Designing a minibinder against an NTF2 family protein

The target was a nuclear transport factor 2 (NTF2) family protein from Acidobacteriota, possibly a single domain of it. Its site was a mostly helical surface, with a short loop and a nearby strand. All structures were computed rather than measured, and every verdict on binding came from a prediction about the interface.

Target sequence: MSESDNTKVVESIFANFGRGDVPGVLAALAEDVEWLIPGPSIIPYAGLRRGHEEVAQFFMALGGAVEFEQFEPREFVAQGDTIIVLGFERGRVRATEKVFDNPWAMRFQLRRRRVVSFRSYEDTAAVAAAFSPQ

Starting binder, 66 residues: RELTPEERALLAARESFQNHMNAAKRFDREAAAEPDEEEKRRRKAAVKIYKRVIVRNKRAHYRALQ

The predicted pose of the binder on its target:
């Protein structure tokens, strides 16, 4: 079923992310992908990005800003061309040394087994607080 | 002497650049070994984009320090 195929694509994204394989993540994305991480500008990797180059820039910004202590996709829910993943992360902000706990949901929309749209839903208040020097 | 925030950012950017270039070399080798030709093409194209972004990021950091 297409839902099973789409779930495998999303699982591969998390596996490649977990081993630092940014090209492997990009290969699963449509060339015109929309990629949205929410949050205020104090979070340097937040914002809307379009296409592989900007998503690669996101991964570089994320890796430069945060060291992950935990990153756990936990529940996968599929409906049609949409995959929702519920998960959790614990990260340490390199600039402040503060740690955040961030429960999240990530929405992937796929077409022809490629992600055309990604959006994270998460505790941006917790993340933003960790980026604050105060 | 403690580093200024600007000096600390430069060192972090250098480390990040080196880590990303090392990763790009690994993934280039892995892409070349991919047996599926369509997947190989996608992965090689992605490595090319990744390398370009790494270089652009390094140049932006050097300009910010001038």
């Amino acid at each position: 079923m297409s839902e099973s195929d789409n779930t495998k694509v999303v699982e591969s994204i998390f596996a490649n992310f977990g081993r630092g394989d940014v090209p492997g993540v990009l290969a699963a994305l449509a060339e015109d992908v929309e990629w949205l991480i929410p949050g205020p500008s104090i979070i340097p990797y937040a914002g809307l990005r379009r296409g592989h180059e900007e998503v690669a820039q996101f991964f570089m910004a994320l890796g430069g800003a945060v060291e992950f202590e935990q990153f756990e996709p936990r529940e996968f829910v599929a409906q049609g061309d949409t995959i929702i993943v519920l998960g959790f992360e614990r990260g340490r902000v390199r600039a402040t040394e503060k740690v955040f706990d961030n429960p999240w949901a990530m929405r992937f929309q796929l077409r022809r087994r490629r992600v055309v749209s990604f959006r994270s839903y998460e505790d941006t208040a917790a993340v933003a607080a960790a980026f604050s020097p105060q | 002497r403690e580093l200024t925030p600007e000096e600390r950012a430069l060192l972090a950017a250098r480390e990040s650049f080196q880590n990303h270039m090392n990763a790009a070399k690994r993934f280039d080798r892995e892409a070349a070994a991919e047996p599926d030709e369509e997947e190989k093409r996608r992965r090689k194209a992605a490595v090319k984009i990744y390398k370009r972004v790494i270089v652009r990021n390094k140049r932006a950091h050097y300009r910010a320090l001038q």

The binder met the site with two helices. From the first, H20 lay against target M60, F27 covered target G20, D21 and P23, and E30 paired with target R19. From the second, A46, V47 and Y50 surrounded target P23, while I49, V53, I54 and N57 ran along the target helix carrying H52 to M60. Binder R42 lay against target R114, R43 paired with target D21, and R52 and R56 paired with target E53.

A script chose the edits, all in the binder. Each candidate was built on and compared with the baseline, the best design up to then.

1. The first candidate carried H20V, F27Q, R42W and V47Y. Computed binding went down sharply, and no reliable pose emerged. The edits removed the aromatic ring over the target's loop, put a bulky tyrosine beside target P23, and changed the side chains facing target M60 and R114. Their effects could not be separated.

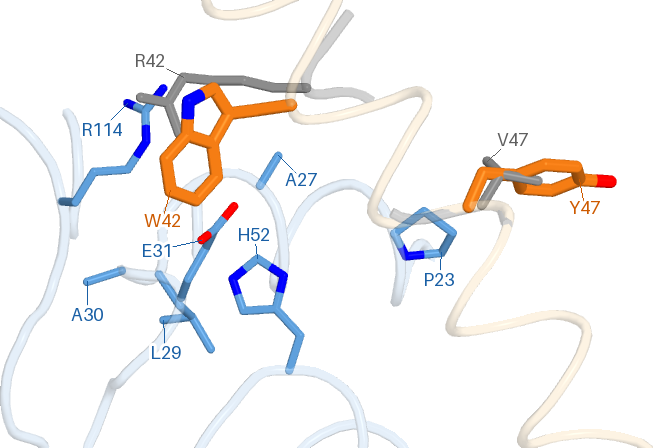
R42W and V47Y near target P23, A27 and R114, with old side chains in gray, new ones in orange and target residues in blue. Each close-up shows one of several predicted models, with close polar atoms joined by dashes; the text follows the consensus of the predictions, so the two can differ.

2. With E30L, E39S, R43N and R52D, computed binding fell steeply, and the binder could not be placed with confidence. Binder E30, R43 and R52 had formed salt bridges with target R19, D21 and E53, whereas E39 had only grazed the target. Losing those pairs, and pointing an acid toward E53, plausibly contributed. The baseline stood.

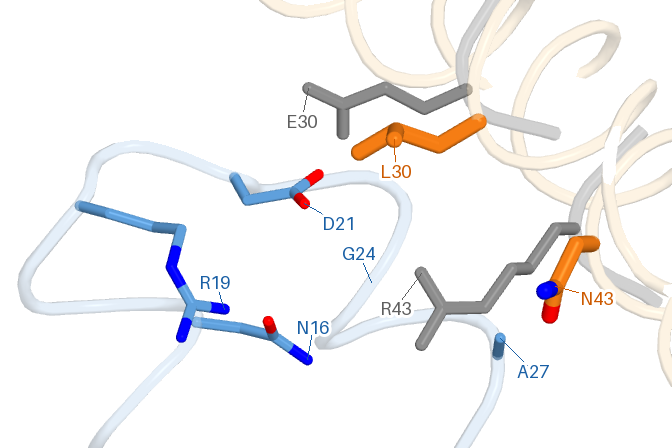
R43N and E30L with target N16, R19 and D21.

3. R42E, A46I and Y50H sent computed binding far down, leaving the pose uncertain. On charge alone, glutamate should have suited target R114 better than arginine. However, the candidate also enlarged the alanine against target P23 and L26 and shrank the ring against target V22 and P23, so that idea was not tested alone.

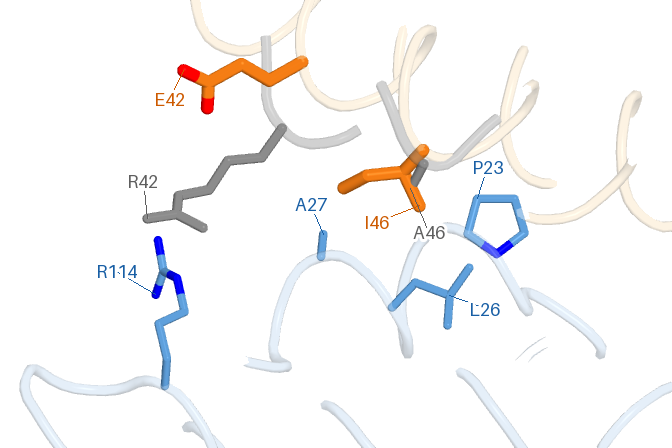
R42E and A46I, laid onto the earlier design's pose, with target P23, L26, A27 and R114.

4. The single edit I49Y brought a large drop in computed binding. Isoleucine had rested against target H52 and E53; with tyrosine there was no dependable pose. The likely lesson was that this position had room for a branched aliphatic group but not for a long aromatic one.

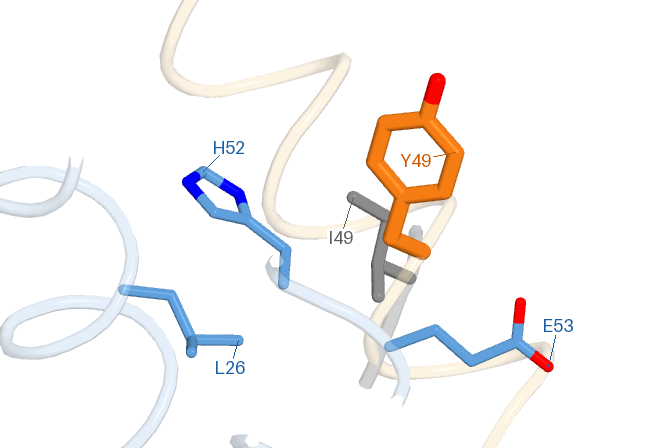
I49Y beside target L26, H52 and E53.

5. Next came H20K, F27K, V47F and I54T, and computed binding went down heavily. No convincing complex was found. Binder H20 and I54 had both touched target M60, and F27 and V47 had both touched target P23. Charged, polar or larger replacements may have spoiled either nonpolar contact.

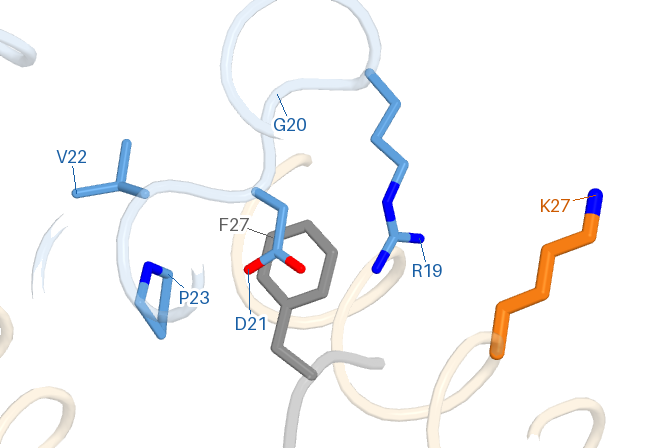
F27K, laid onto the earlier design's pose, with target R19 through P23.

6. H20A, R42Q, A46H and Y50E also took computed binding far below the baseline, without a trustworthy pose. Binder A46 and Y50 had covered target V22, P23 and L26. A larger polar ring and a carboxylate were probably poor partners for these hydrocarbon side chains, although the edits facing target M60 and R114 could also have mattered.

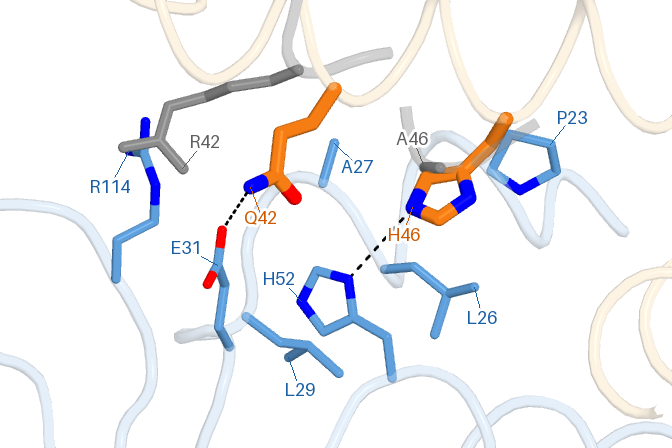
A46H and R42Q near target P23, L26, A27 and R114.

7. For F27R, R42D and R52N, computed binding dropped greatly, and the binder's position was unresolved. The ring on the target's loop became a flexible cation, the arginine on target R114 became a short acid, and the salt bridge from binder R52 to target E53 was given up. No single cause could be assigned.

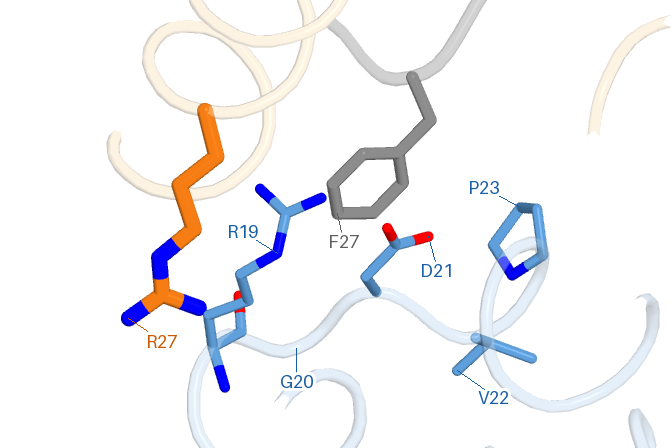
F27R, laid onto the earlier design's pose, with target R19 through P23.

8. V47D alone drove computed binding sharply down, with no credible pose. Valine had touched target P23. Aspartate was similar in size, so the likelier problem was its charge, which would be costly to bury against a proline ring.

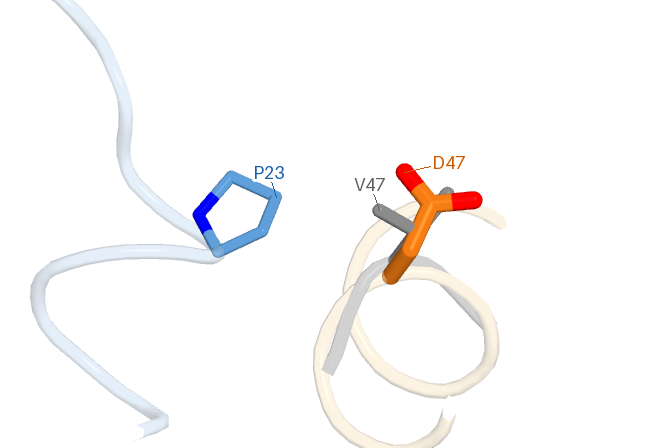
V47D next to target P23.

9. Under F27G, computed binding went down a long way, and the pose became unreliable. Glycine left nothing to cover target G20, D21 and P23, and it also tends to loosen helices. Either effect could have explained the result, and the starting design remained the baseline.

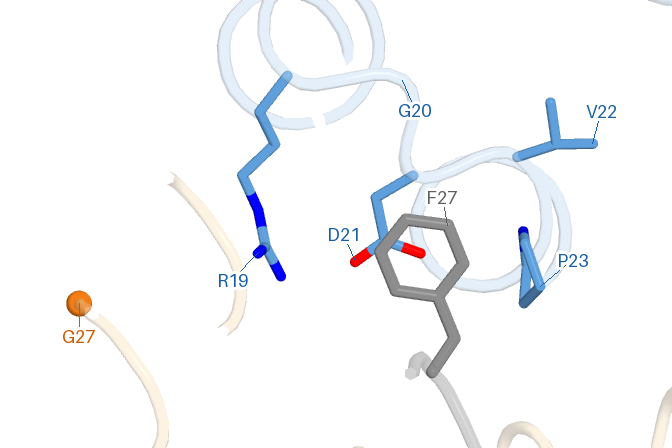
F27G, laid onto the earlier design's pose, with target R19 through P23.

10. The candidate with F27L, I54L and N57L lowered computed binding. Binder L27 kept target D21 and P23 but lost G20. Binder L54 and L57 still touched target M60, now joined by Y50. More hydrocarbon around the methionine was not enough to rescue this combination, and the baseline was kept.

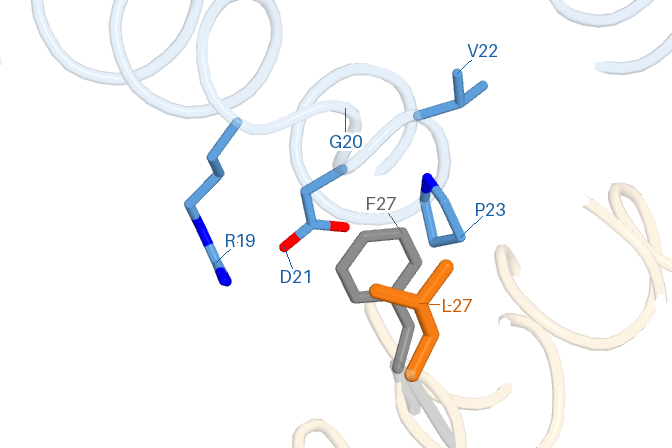
F27L against target D21 and P23, with G20 nearby.

11. F27H left computed binding about level. Histidine kept the packing on target D21 and P23, lost G20, and added a hydrogen bond to D21. A polar ring could apparently stand in for phenylalanine, perhaps because the new bond offset the smaller surface. The edit was not carried forward.

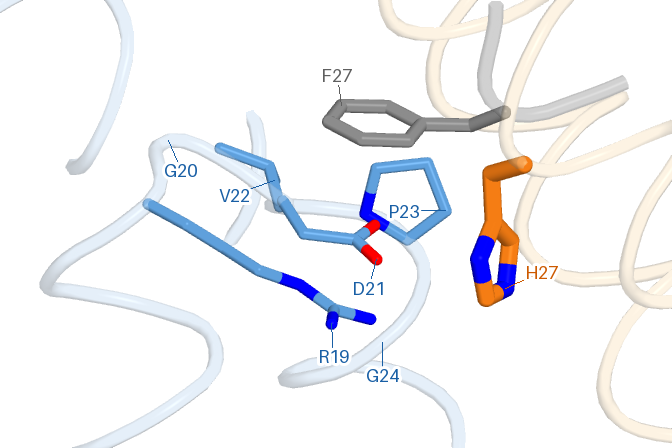
F27H with target G20, D21 and P23.

12. With R26Q, V47T and N57S, computed binding went up, and this candidate became the baseline. Threonine, uncharged and shaped like valine, still touched target P23. Binder S57 only brushed target M60, but Y50 now reached it. Binder F27 traded target P23 for R19, and E30 was no longer close to the like-charged target D21. Position 26 had no lasting contact before or after. The gain belonged to the edits as a group.

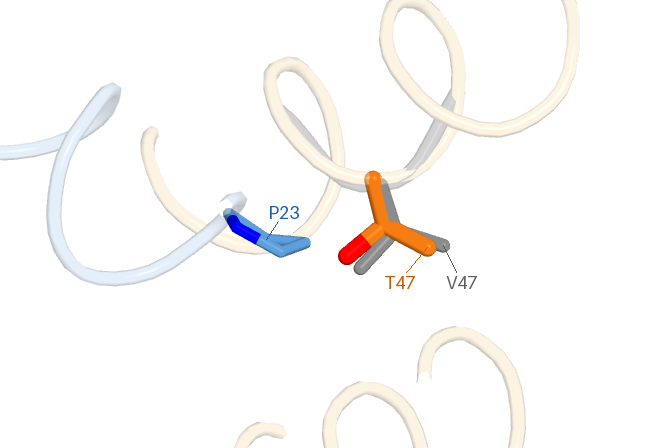
V47T next to target P23.

13. E39D made no appreciable difference to computed binding. In the new baseline, binder E39 formed a salt bridge with target R114, and the shorter aspartate lost it. That pair therefore seemed to contribute little, as is common for exposed salt bridges. E39 stayed.

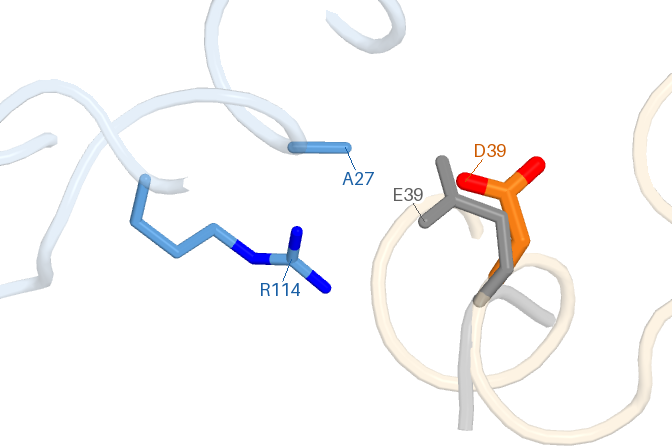
E39D with target A27 and R114.

14. Computed binding held roughly steady with R42W. Arginine had hydrogen-bonded to the backbone of target A27 and L29 while lying against the like-charged R114. Tryptophan instead spread over target A27, A30, E31, H52 and R114, and binder E38 gained a salt bridge to R114. Broader packing may simply have balanced the lost hydrogen bonds. R42 was retained.

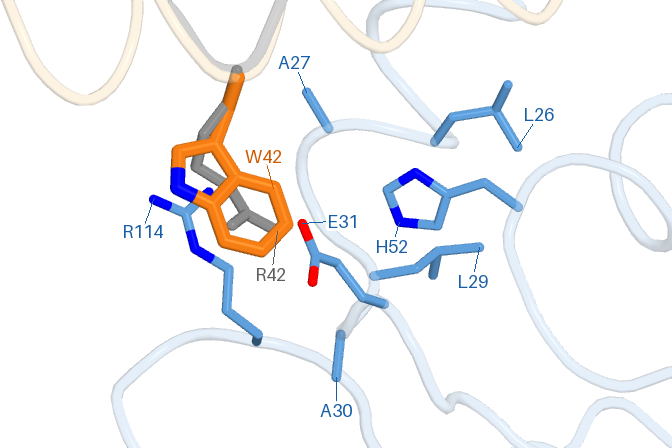
R42W among target A27, A30, E31, H52 and R114.

15. F27K, T47H, Y50W and R52K pushed computed binding far down. Binder W50 added target A56 and F59 to its contacts, H47 stayed on target P23, and K52 kept the bridge to target E53. But K27 had no stable contact, the pose shifted, and binder H20 and E30 lost target M60 and R19. Extra contacts at one position did not make a better interface.

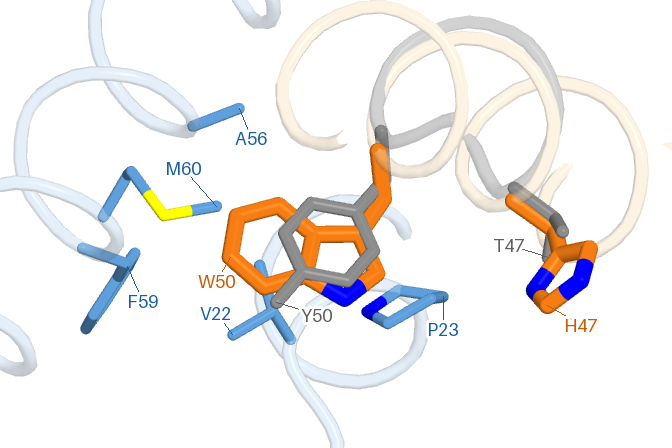
Y50W and T47H with target V22, P23, A56, F59 and M60.

16. After F27Y, E38R and R43E, computed binding was much lower, and no pose was convincing. Binder R43 had paired with target D21, so glutamate there would have set acid against acid. E38R likewise placed a positive charge near target R114. Repulsion was a reasonable explanation, though the tyrosine could not be excluded.

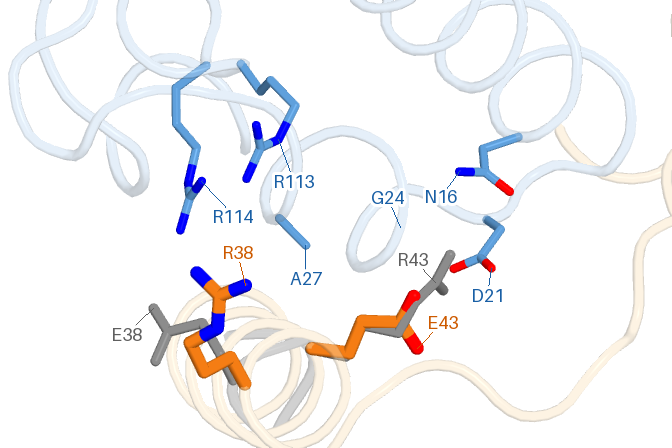
R43E and E38R near target D21, R113 and R114.

17. Q18N, N19Y, D28E and H61R raised computed binding, and all were carried into the baseline. None of these positions touched the target consistently, before or after. Elsewhere, binder S57 settled against target M60, and E30 came close to target D21 again. The contacts did not explain the gain; an effect on the binder's own helices was possible.

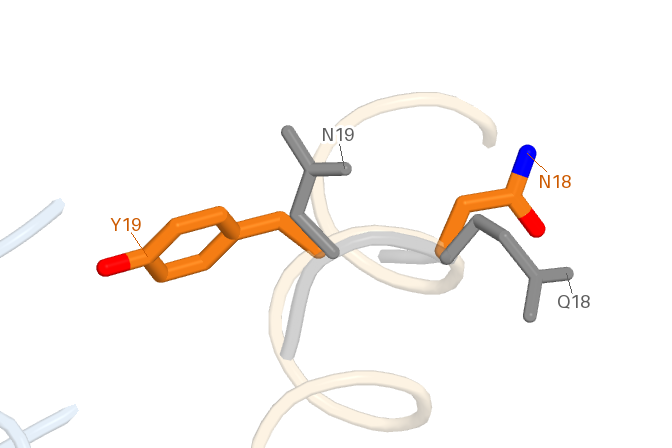
N19Y and Q18N, with no target residue close enough to be drawn.

18. With F27Y, A46I and R56F, computed binding went down. Binder I46 added target A27 and H52, and R42 paired with target E31. However, Y27 moved to target P23 and G24, F56 lost the bridge to target E53, and binder R43 and T47 lost target D21 and P23. The larger side chains may have unsettled the fit. The baseline was unchanged.

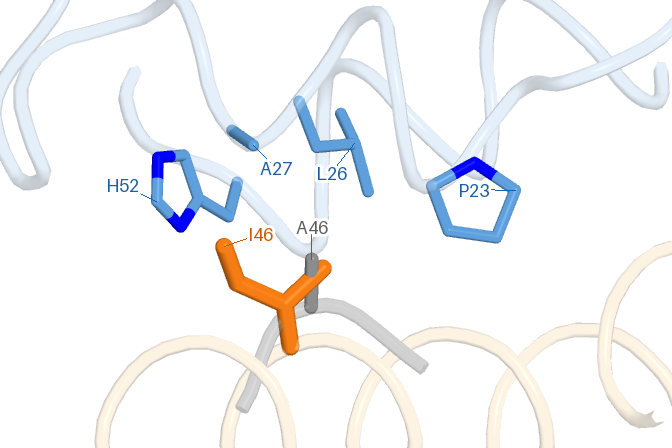
A46I with target P23, L26, A27 and H52.

19. A9E made computed binding go up and was kept. Neither alanine nor glutamate had a lasting target contact. Binder F27 returned to target P23 while leaving R19 and G20, I49 gained target L26, and H20 left target M60. Why this remote edit helped was not clear from the contacts.

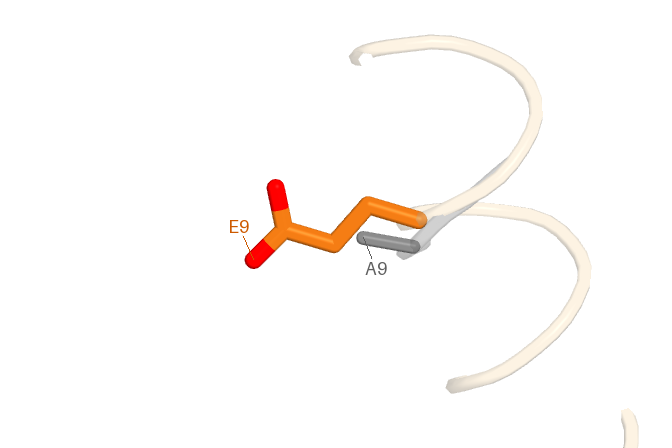
A9E, with the old binder laid onto the new pose and no target residue close enough to be drawn.

That last candidate was the best overall, with a confidently predicted interface and computed binding far above the start. It carried A9E, Q18N, N19Y, R26Q, D28E, V47T, N57S and H61R.

Final binder: RELTPEERELLAARESFNYHMNAAKQFEREAAAEPDEEEKRRRKAATKIYKRVIVRSKRARYRALQ

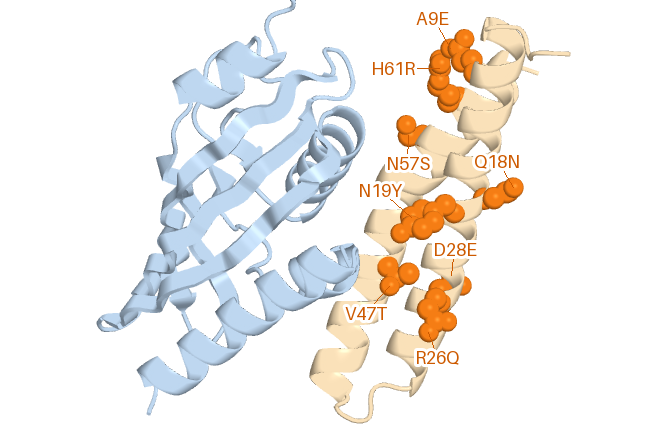
The whole final complex, with the target in pale blue, the binder in pale orange and side chains that differ from the start as orange spheres.

The predictions favored a close fit around target V22, P23 and L26, supplied by binder F27, A46, I49 and Y50. Position 27 did best with a ring, phenylalanine or histidine. Nearby position 47 suited a small, uncharged, branched residue, and position 49 preferred isoleucine to tyrosine. Binder V53 covered target E53, A56 and Q57, while I54 and S57 met target M60. A46 and Y50 were changed only alongside other edits, so the case for keeping them was less direct.

Around this core, the favored designs kept complementary charges: binder E30 for target R19, R43 for target D21 and R52 for target E53, although none was tested alone. The edge near target R114 was more tolerant, accepting arginine or tryptophan at binder position 42 and either acid at 39. The predictions argued most clearly against glycine at 27, aspartate at 47 and tyrosine at 49, and gave no reward to the combinations that added bulk to the core. They favored preserving that core while varying positions away from the target, where most of the retained edits lay.